User: A serine at the start of a helix, just after an aspartate, marks the site on my target, a carrier domain-containing protein from Actinocorallia.

The target sequence is: MSSSESRSAARALIENSVDLAAVVDRLSDDDDLAFGGVDSGEIVRVGLRCEDVLGRPLTGDELAGLTSVRAVADLLEGAR

The starting 69-residue minibinder is: MTIEEAIAEYRRRAREAGSADVLEVADAVVPVIRVNREKAGGRESEEQQLETLRLGFEWGQRRLAARAQ

Modelled complex:
């Protein structure tokens, strides 16, 4: 998966995890999700979906690192 | 109950279940809650934080059930 494809996949994954997808539409790849309005429960849901994609559990460090679209994309890309 | 009391109860339950994976997931969620509270520019309610922790615990239990199959 290319980095562009992983960023598109990450954005879609996050959009499906939040109550208001418009929150994600306003974010750049490097914007912090929490500052942008994504709450802690939505981030946990992002983590759940990342595990489904990766086929393995996330570490605590990986969950704590889901701070931006780029961070999620890097996780998804690195799991291959 | 407070968020800290809920955390202690979920950790106790995870230890009784005998699963390091469930305990690890529960413990990983705490920093997410605390960081999110600081970054959001306001506050998640205690109720929102407890729900997030509950999701984390259920997440760990789901993964254990899937692995056991």
């Amino acid at each position: 998966m290319s980095s562009s494809e992983s960023r598109s996949a990450a954005r879609a994954l996050i959009e499906n995890s939040v109550d208001l997808a418009a929150v994600v539409d306003r974010l750049s790849d490097d914007d912090d999700l929490a500052f942008g309005g994504v709450d802690s429960g939505e981030i946990v849901r992002v983590g759940l979906r990342c595990e489904d994609v990766l086929g393995r559990p996330l570490t605590g460090d990986e969950l704590a690192g889901l701070t931006s679209v780029r961070a999620v994309a890097d996780l998804l890309e690195g799991a291959r | 109950m407070t968020i800290e009391e809920a955390i202690a109860e979920y950790r106790r339950r995870a230890r009784e279940a005998g699963s390091a994976d469930v305990l690890e997931v529960a413990d990983a969620v705490v920093p997410v809650i605390r960081v999110n509270r600081e970054k959001a520019g306001g506050r998640e309610s205690e109720e929102q934080q407890l729900e997030t922790l509950r999701l984390g615990f259920e997440w760990g239990q789901r993964r254990l059930a899937a692995r056991a199959q």

How do they meet?

Reply: Every structure and outcome here is computed by a prediction model, with no binding measurements behind it. That serine, target Ser40, hydrogen-bonds with binder Glu44, in a loop, and Thr52, in helix 3. From binder helix 2, Val32 rests against target Ser40, Ile43 and Leu63. Binder Lys39, Arg62 and Arg63 form salt bridges with target Asp32, Asp52 and Glu51, respectively.

User: Each candidate builds on the running best, initially this design. Following T52V and R63W, how does binding compare?

Reply: It is predicted to be worse, so the start stays. Binder Thr52 hydrogen-bonds to target Ser40 and the Gly41 backbone, while binder Arg63 pairs with target Glu51. The substitutions remove a hydroxyl and a positive charge. Either loss could matter, but the candidate has no reliable placement to inspect.

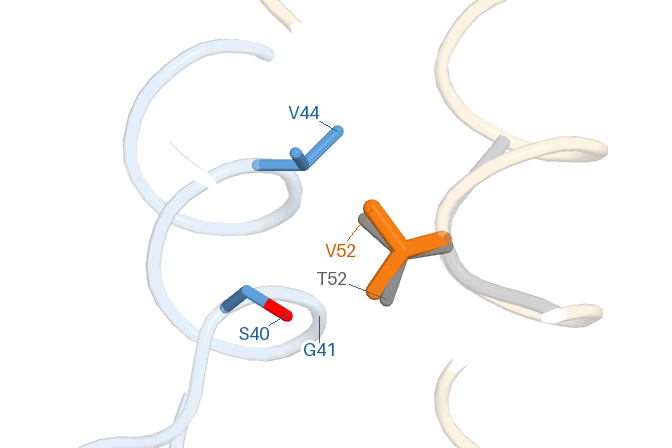
T52V near target Ser40, Gly41 and Val44, with the old side chain gray, the new one orange and target residues blue. The close-ups each come from a single predicted structure, whose polar contacts are dashed; the text follows the consensus of the predictions, so the two can differ.

User: Do E24A and L55F weaken the interaction?

Reply: Yes, the predicted interaction weakens, and both are dropped. Binder Glu24, in helix 2, grazes target Thr59 and Gly60, and binder Leu55, in helix 3, grazes target Gly41 and Val44. The candidate's position is uncertain, and such light contacts do not explain the loss.

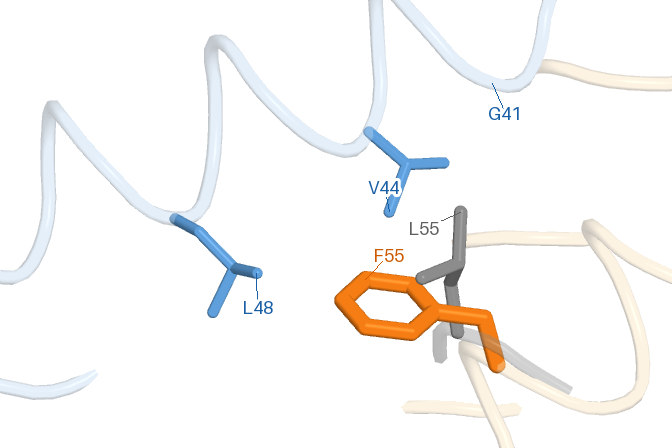
L55F beside target Gly41, Val44 and Leu48.

User: Does the candidate with I33L and E51R bind less or more avidly?

Reply: More avidly, by prediction, making it the running best. Binder position 33 only brushes target Ser40 either way. In helix 3, binder Glu51 has no steady partner, whereas Arg51 forms salt bridges with target Asp19 and Asp39. Matching those acids plausibly helps despite nearby target Arg45, though neither substitution is tested alone.

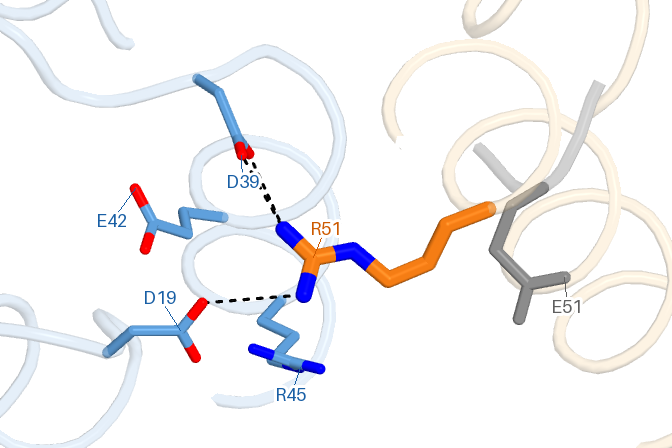
E51R among target Asp19, Asp39, Glu42 and Arg45.

User: V25I would impair recognition of the target. True?

Reply: Not true; recognition is expected to improve, and Ile25 is kept. This helix 2 position makes no lasting target contact with either side chain, so contacts leave the gain unexplained.

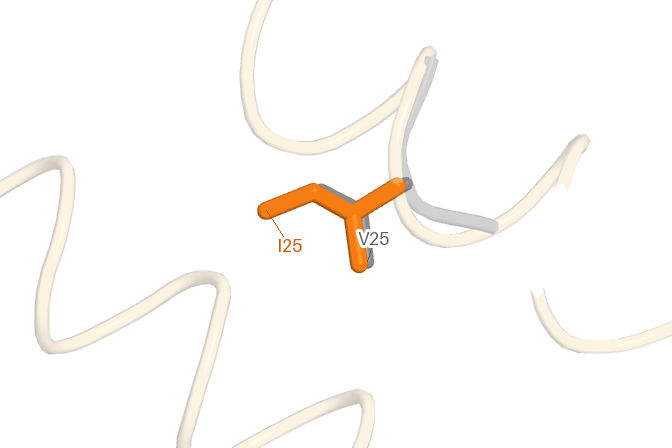
V25I, with no target residue close enough to draw.

User: Following N36D and K39R, how does the binder compare with the running best?

Reply: Its modelled binding is far worse, so the pair is discarded. In helix 2, binder Asn36 lies against target Ala34 and Ser40, while Asp36 holds neither. Binder Arg39 retains lysine's salt bridge to target Asp32 but loses the packing against Ala34 and Phe35. This candidate cannot separate the two effects.

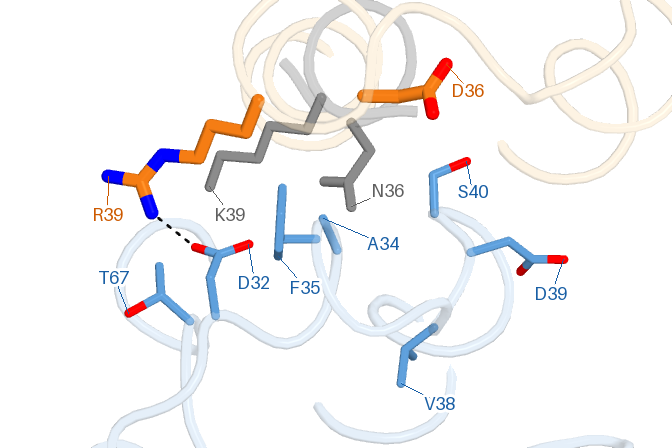
K39R and N36D near target Asp32, Ala34, Phe35, Asp39 and Ser40.

User: Do K39H and E44S weaken the interaction?

Reply: Yes, greatly in the prediction, and neither is kept. No dependable arrangement emerges. Histidine, shorter and mostly neutral, may not replace binder Lys39 against target Asp32, and serine may lack the reach of binder Glu44 toward target Ser40.

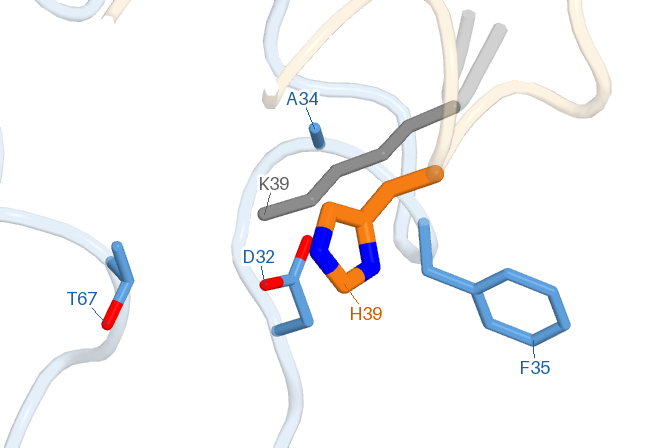
K39H beside target Asp32, Ala34 and Phe35.

User: With N36D alone, is binding less or more avid?

Reply: Far less avid, as computed, so Asn36 stays for this step. Its packing against target Ala34 and Ser40 gives way to an unresolved complex. With binder Glu44 already close to target Asp39, another acid may crowd too much negative charge together.

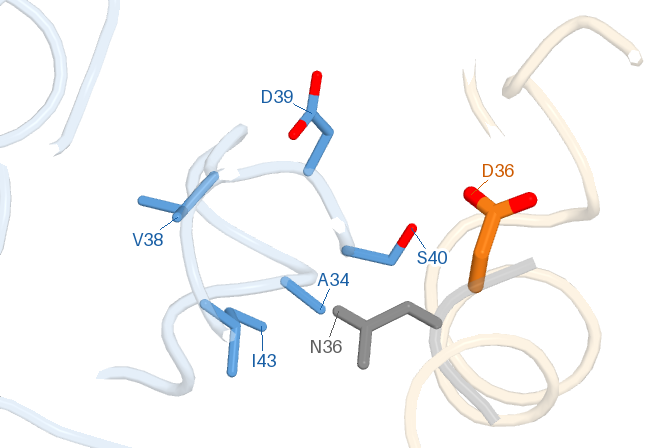
N36D near target Ala34, Asp39 and Ser40.

User: L33Q, K39N and E44A would impair recognition. True?

Reply: True, predicted recognition is badly impaired, and the running best stands. The candidate cannot be placed with confidence. It removes the charge that pairs with target Asp32, a side chain that hydrogen-bonds to target Ser40, and a leucine that skims the same serine. Their shares of the loss are unknown.

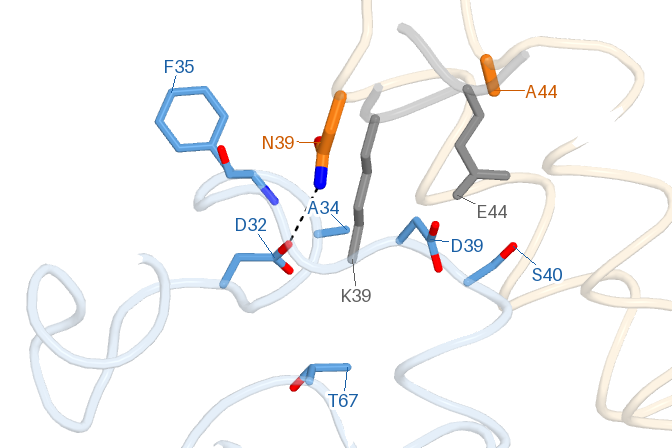
K39N and E44A near target Asp32, Phe35, Asp39 and Ser40.

User: Following V32N and E44H, how does binding compare?

Reply: It is predicted to be much worse, with no settled docking, so neither carries forward. Binder Val32 sits against target Ile43 and Leu63, a hydrophobic patch that probably suits a polar amide poorly. Replacing binder Glu44 may also disrupt the hydrogen bonds to target Ser40.

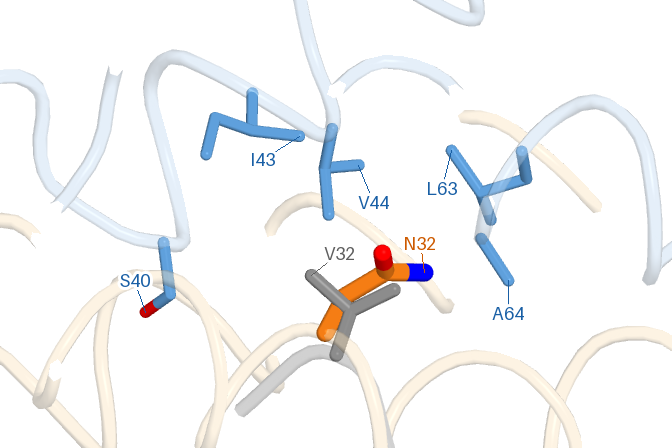
V32N laid onto the earlier design's pose, near target Ser40, Ile43 and Leu63.

User: Do K39V and R51Y weaken the interaction?

Reply: Yes, the modelled interaction weakens sharply, and both are rejected. The new geometry is uncertain, but neutral side chains cannot reproduce the salt bridges from binder Lys39 to target Asp32 or from binder Arg51 to target Asp19 and Asp39.

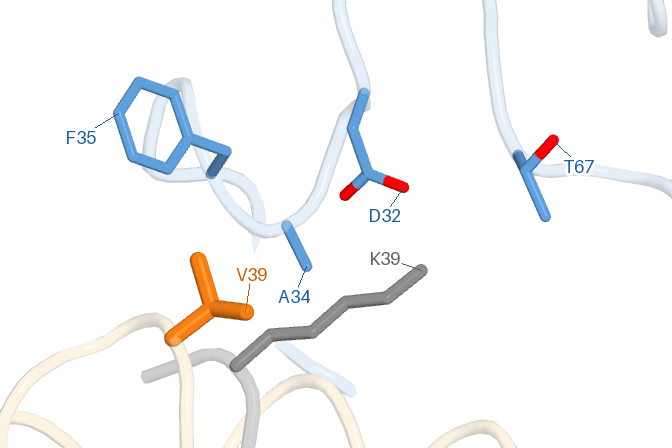
K39V beside target Asp32, Ala34 and Phe35.

User: Does the candidate with E9D, R34E and W59L bind less or more avidly?

Reply: More avidly in the prediction, and all three join the running best. Binder positions 9 and 34, in helices 1 and 2, have no steady target partners. In helix 3, Leu59 keeps tryptophan's packing against target Val44, Leu48 and Leu63, but gives up Gly47 and the hydrogen bond to Glu51. Binder Glu24, Ile25 and Leu55 gain packing against target Gly60, Leu63 and Val44, respectively. A smaller side chain may let the helices settle, though its effect is not isolated.

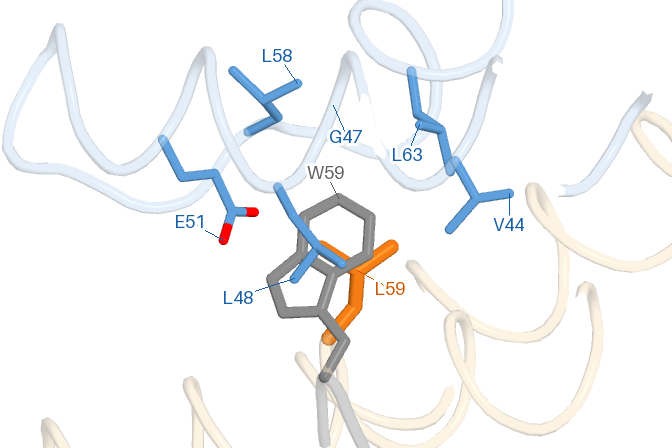
W59L among target Val44, Leu48, Glu51 and Leu63.

User: P31L and K39R would impair recognition. True?

Reply: Not true; computed recognition improves, and both are kept. Binder Leu31 just reaches target Ala64, and binder Arg39 preserves lysine's contacts with target Asp32, Ala34 and Phe35. Binder Asn36 gains a hydrogen bond to the target Val38 backbone, while binder Leu59 leaves target Leu63. Removing proline may steady helix 2, but either substitution could contribute.

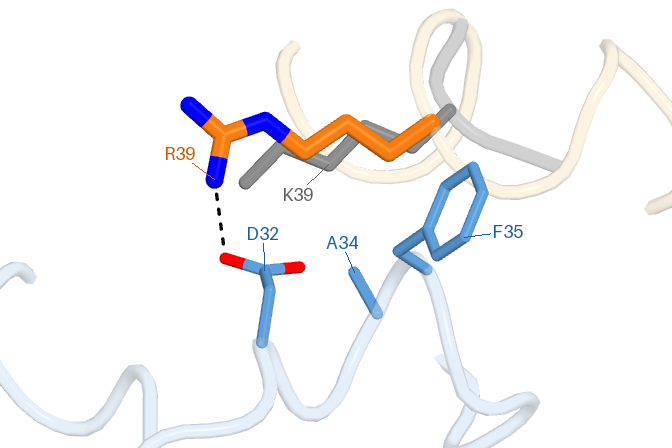
K39R beside target Asp32, Ala34 and Phe35.

User: Following E24L, N36D and L55F, how does binding compare?

Reply: It is expected to be far worse, leaving the running best unchanged. No trustworthy pose shows why. Binder Glu24 and Asn36 hydrogen-bond to the target backbone at Gly60 and Val38, and binder Leu55 fits against target Gly41, Val44 and Leu48, so each substitution alters an interface position.

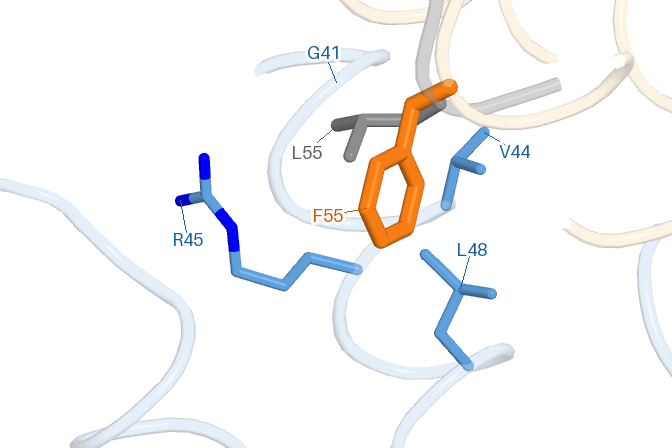
L55F laid onto the earlier design's pose, near target Gly41, Val44, Arg45 and Leu48.

User: Do E24S, A28G and R51N weaken the interaction?

Reply: Yes, it weakens in the model, and none is retained. Binder Ser24 keeps the hydrogen bond to target Gly60 but loses glutamate's packing. Binder Gly28 lacks the methyl that rests against target Gly60 and Leu63, and binder Asn51 loses the salt bridges to target Asp19 and Asp39. New helix 2 packing against target Leu63 and Ala64 apparently does not compensate.

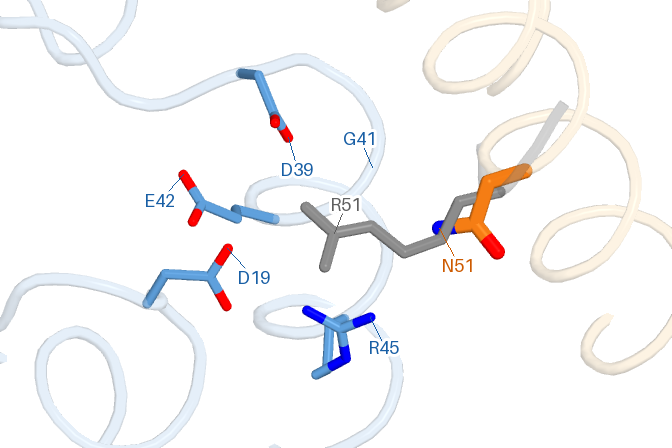
R51N among target Asp19, Asp39 and Arg45.

User: With V35R, N36D and E44L, is binding less or more avid?

Reply: More avid, by prediction, and this becomes the running best. Binder Arg35 hydrogen-bonds to the target Ala64 backbone, where valine has no steady contact. Binder Leu44 lets go of the target, and Asp36 takes over hydrogen bonding to the side chain and backbone of target Ser40. Binder Arg39 loses its salt bridge to target Asp32. Since N36D fares badly alongside Glu44, the area near target Asp39 may tolerate just one binder acid, although Arg35 could also account for the gain.

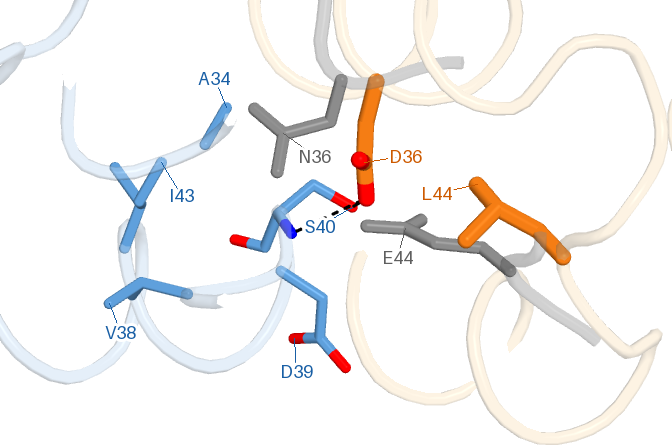
N36D and E44L near target Val38, Asp39 and Ser40.

User: I25V and D36Y would impair recognition. True?

Reply: True, modelled recognition suffers greatly, and both are dropped. Binder Val25 scarcely reaches target Leu63, which Ile25 packs against. Binder Tyr36 spreads over target Ala34, Val38, Asp39, Ser40 and Ile43 and bonds to the Ala34 backbone, but loses the hydrogen bonds to Ser40. Broader contact may be a poor exchange for those bonds.

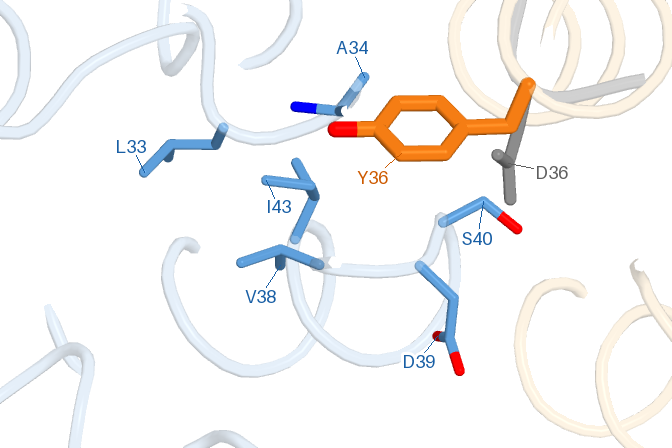
D36Y among target Ala34, Val38, Asp39, Ser40 and Ile43.

User: Following A28G and E58Q, how does binding compare?

Reply: It is computed to be far worse, so neither stays. In the running best, binder Ala28 meets target Gly60 and Leu63, and binder Glu58, in helix 3, meets target Leu48. The candidate docks differently, with Gly28 grazing target Gly41 and Gln58 skimming the region around target Thr59. Glycine may cost both packing and helix stability, though it is never tested alone.

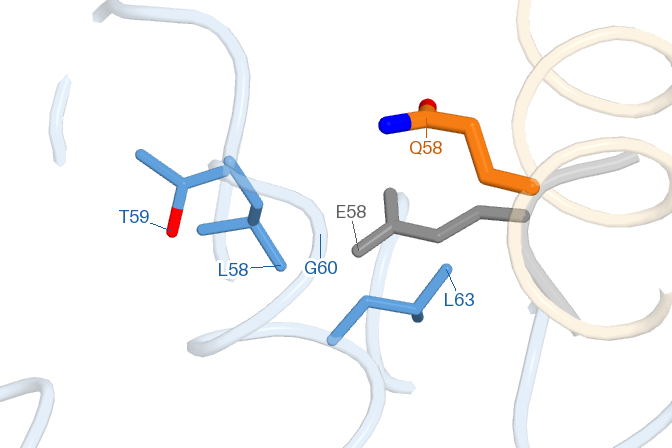
E58Q with the old binder laid onto the new pose, near target Leu58, Thr59, Gly60 and Leu63.

User: Do L33S and L55I weaken the interaction?

Reply: Yes, severely in the prediction, and the running best holds. The candidate finds no convincing placement. Binder Leu55 lies against target Gly41, Val44, Arg45 and Leu48, where isoleucine's earlier branching may fit poorly. Binder Leu33 hardly meets target Ser40, so serine might act through the binder's own fold.

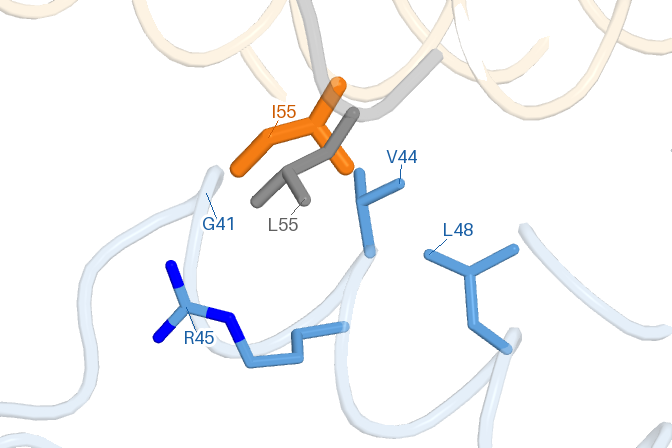
L55I beside target Gly41, Val44, Arg45 and Leu48.

User: Does the candidate with I25L, L33I and L55F bind less or more avidly?

Reply: Far less avidly, as modelled, so it is set aside. Binder Leu25 has only a faint touch on target Leu63, where Ile25 packs. Binder position 33 still brushes target Ser40, and Phe55 meets the same target residues as Leu55. These small contact changes do not readily explain so large a loss.

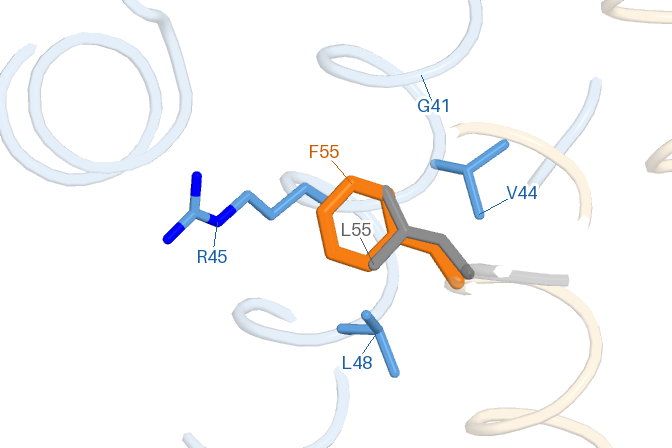
L55F beside target Gly41, Val44, Arg45 and Leu48.

User: Which design is best overall?

Reply: The one carrying E9D, V25I, P31L, I33L, R34E, V35R, N36D, K39R, E44L, E51R and W59L. It is predicted to bind far better than the start, with a confidently modelled interface.

Its sequence is: MTIEEAIADYRRRAREAGSADVLEIADAVVLVLERDRERAGGRLSEEQQLRTLRLGFELGQRRLAARAQ

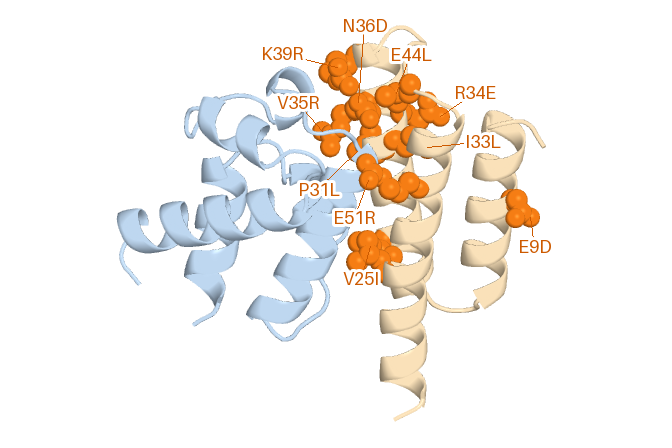
The whole final complex, with the target pale blue, the binder pale orange and side chains that differ from the start as orange spheres.

User: What does this target want from a binder?

Reply: The predictions favor hydrogen-bonding partners for target Ser40, here binder Asp36 and Thr52, beside compact hydrophobic side chains. Binder Ile25 and Ala28 cover target Leu63, binder Val32 meets target Ile43, and binder Leu55 and Leu59 cover target Val44 and Leu48.

Around that core they favor arginines. Binder Arg51 pairs with target Asp19 and Asp39, binder Arg62 and Arg63 engage the acidic patch at target Glu51 and Asp52, and binder Arg35 and Arg39 reach the target backbone at Ala64 and Ala34.

Most substitutions come in groups, so the cautions are inferences. On the binder, the predictions argue against acids at both 36 and 44, losing the hydrogen bonds to target Ser40, glycine at 28, a polar residue at 32, neutral replacements at 39 or 51, and phenylalanine or isoleucine in place of Leu55.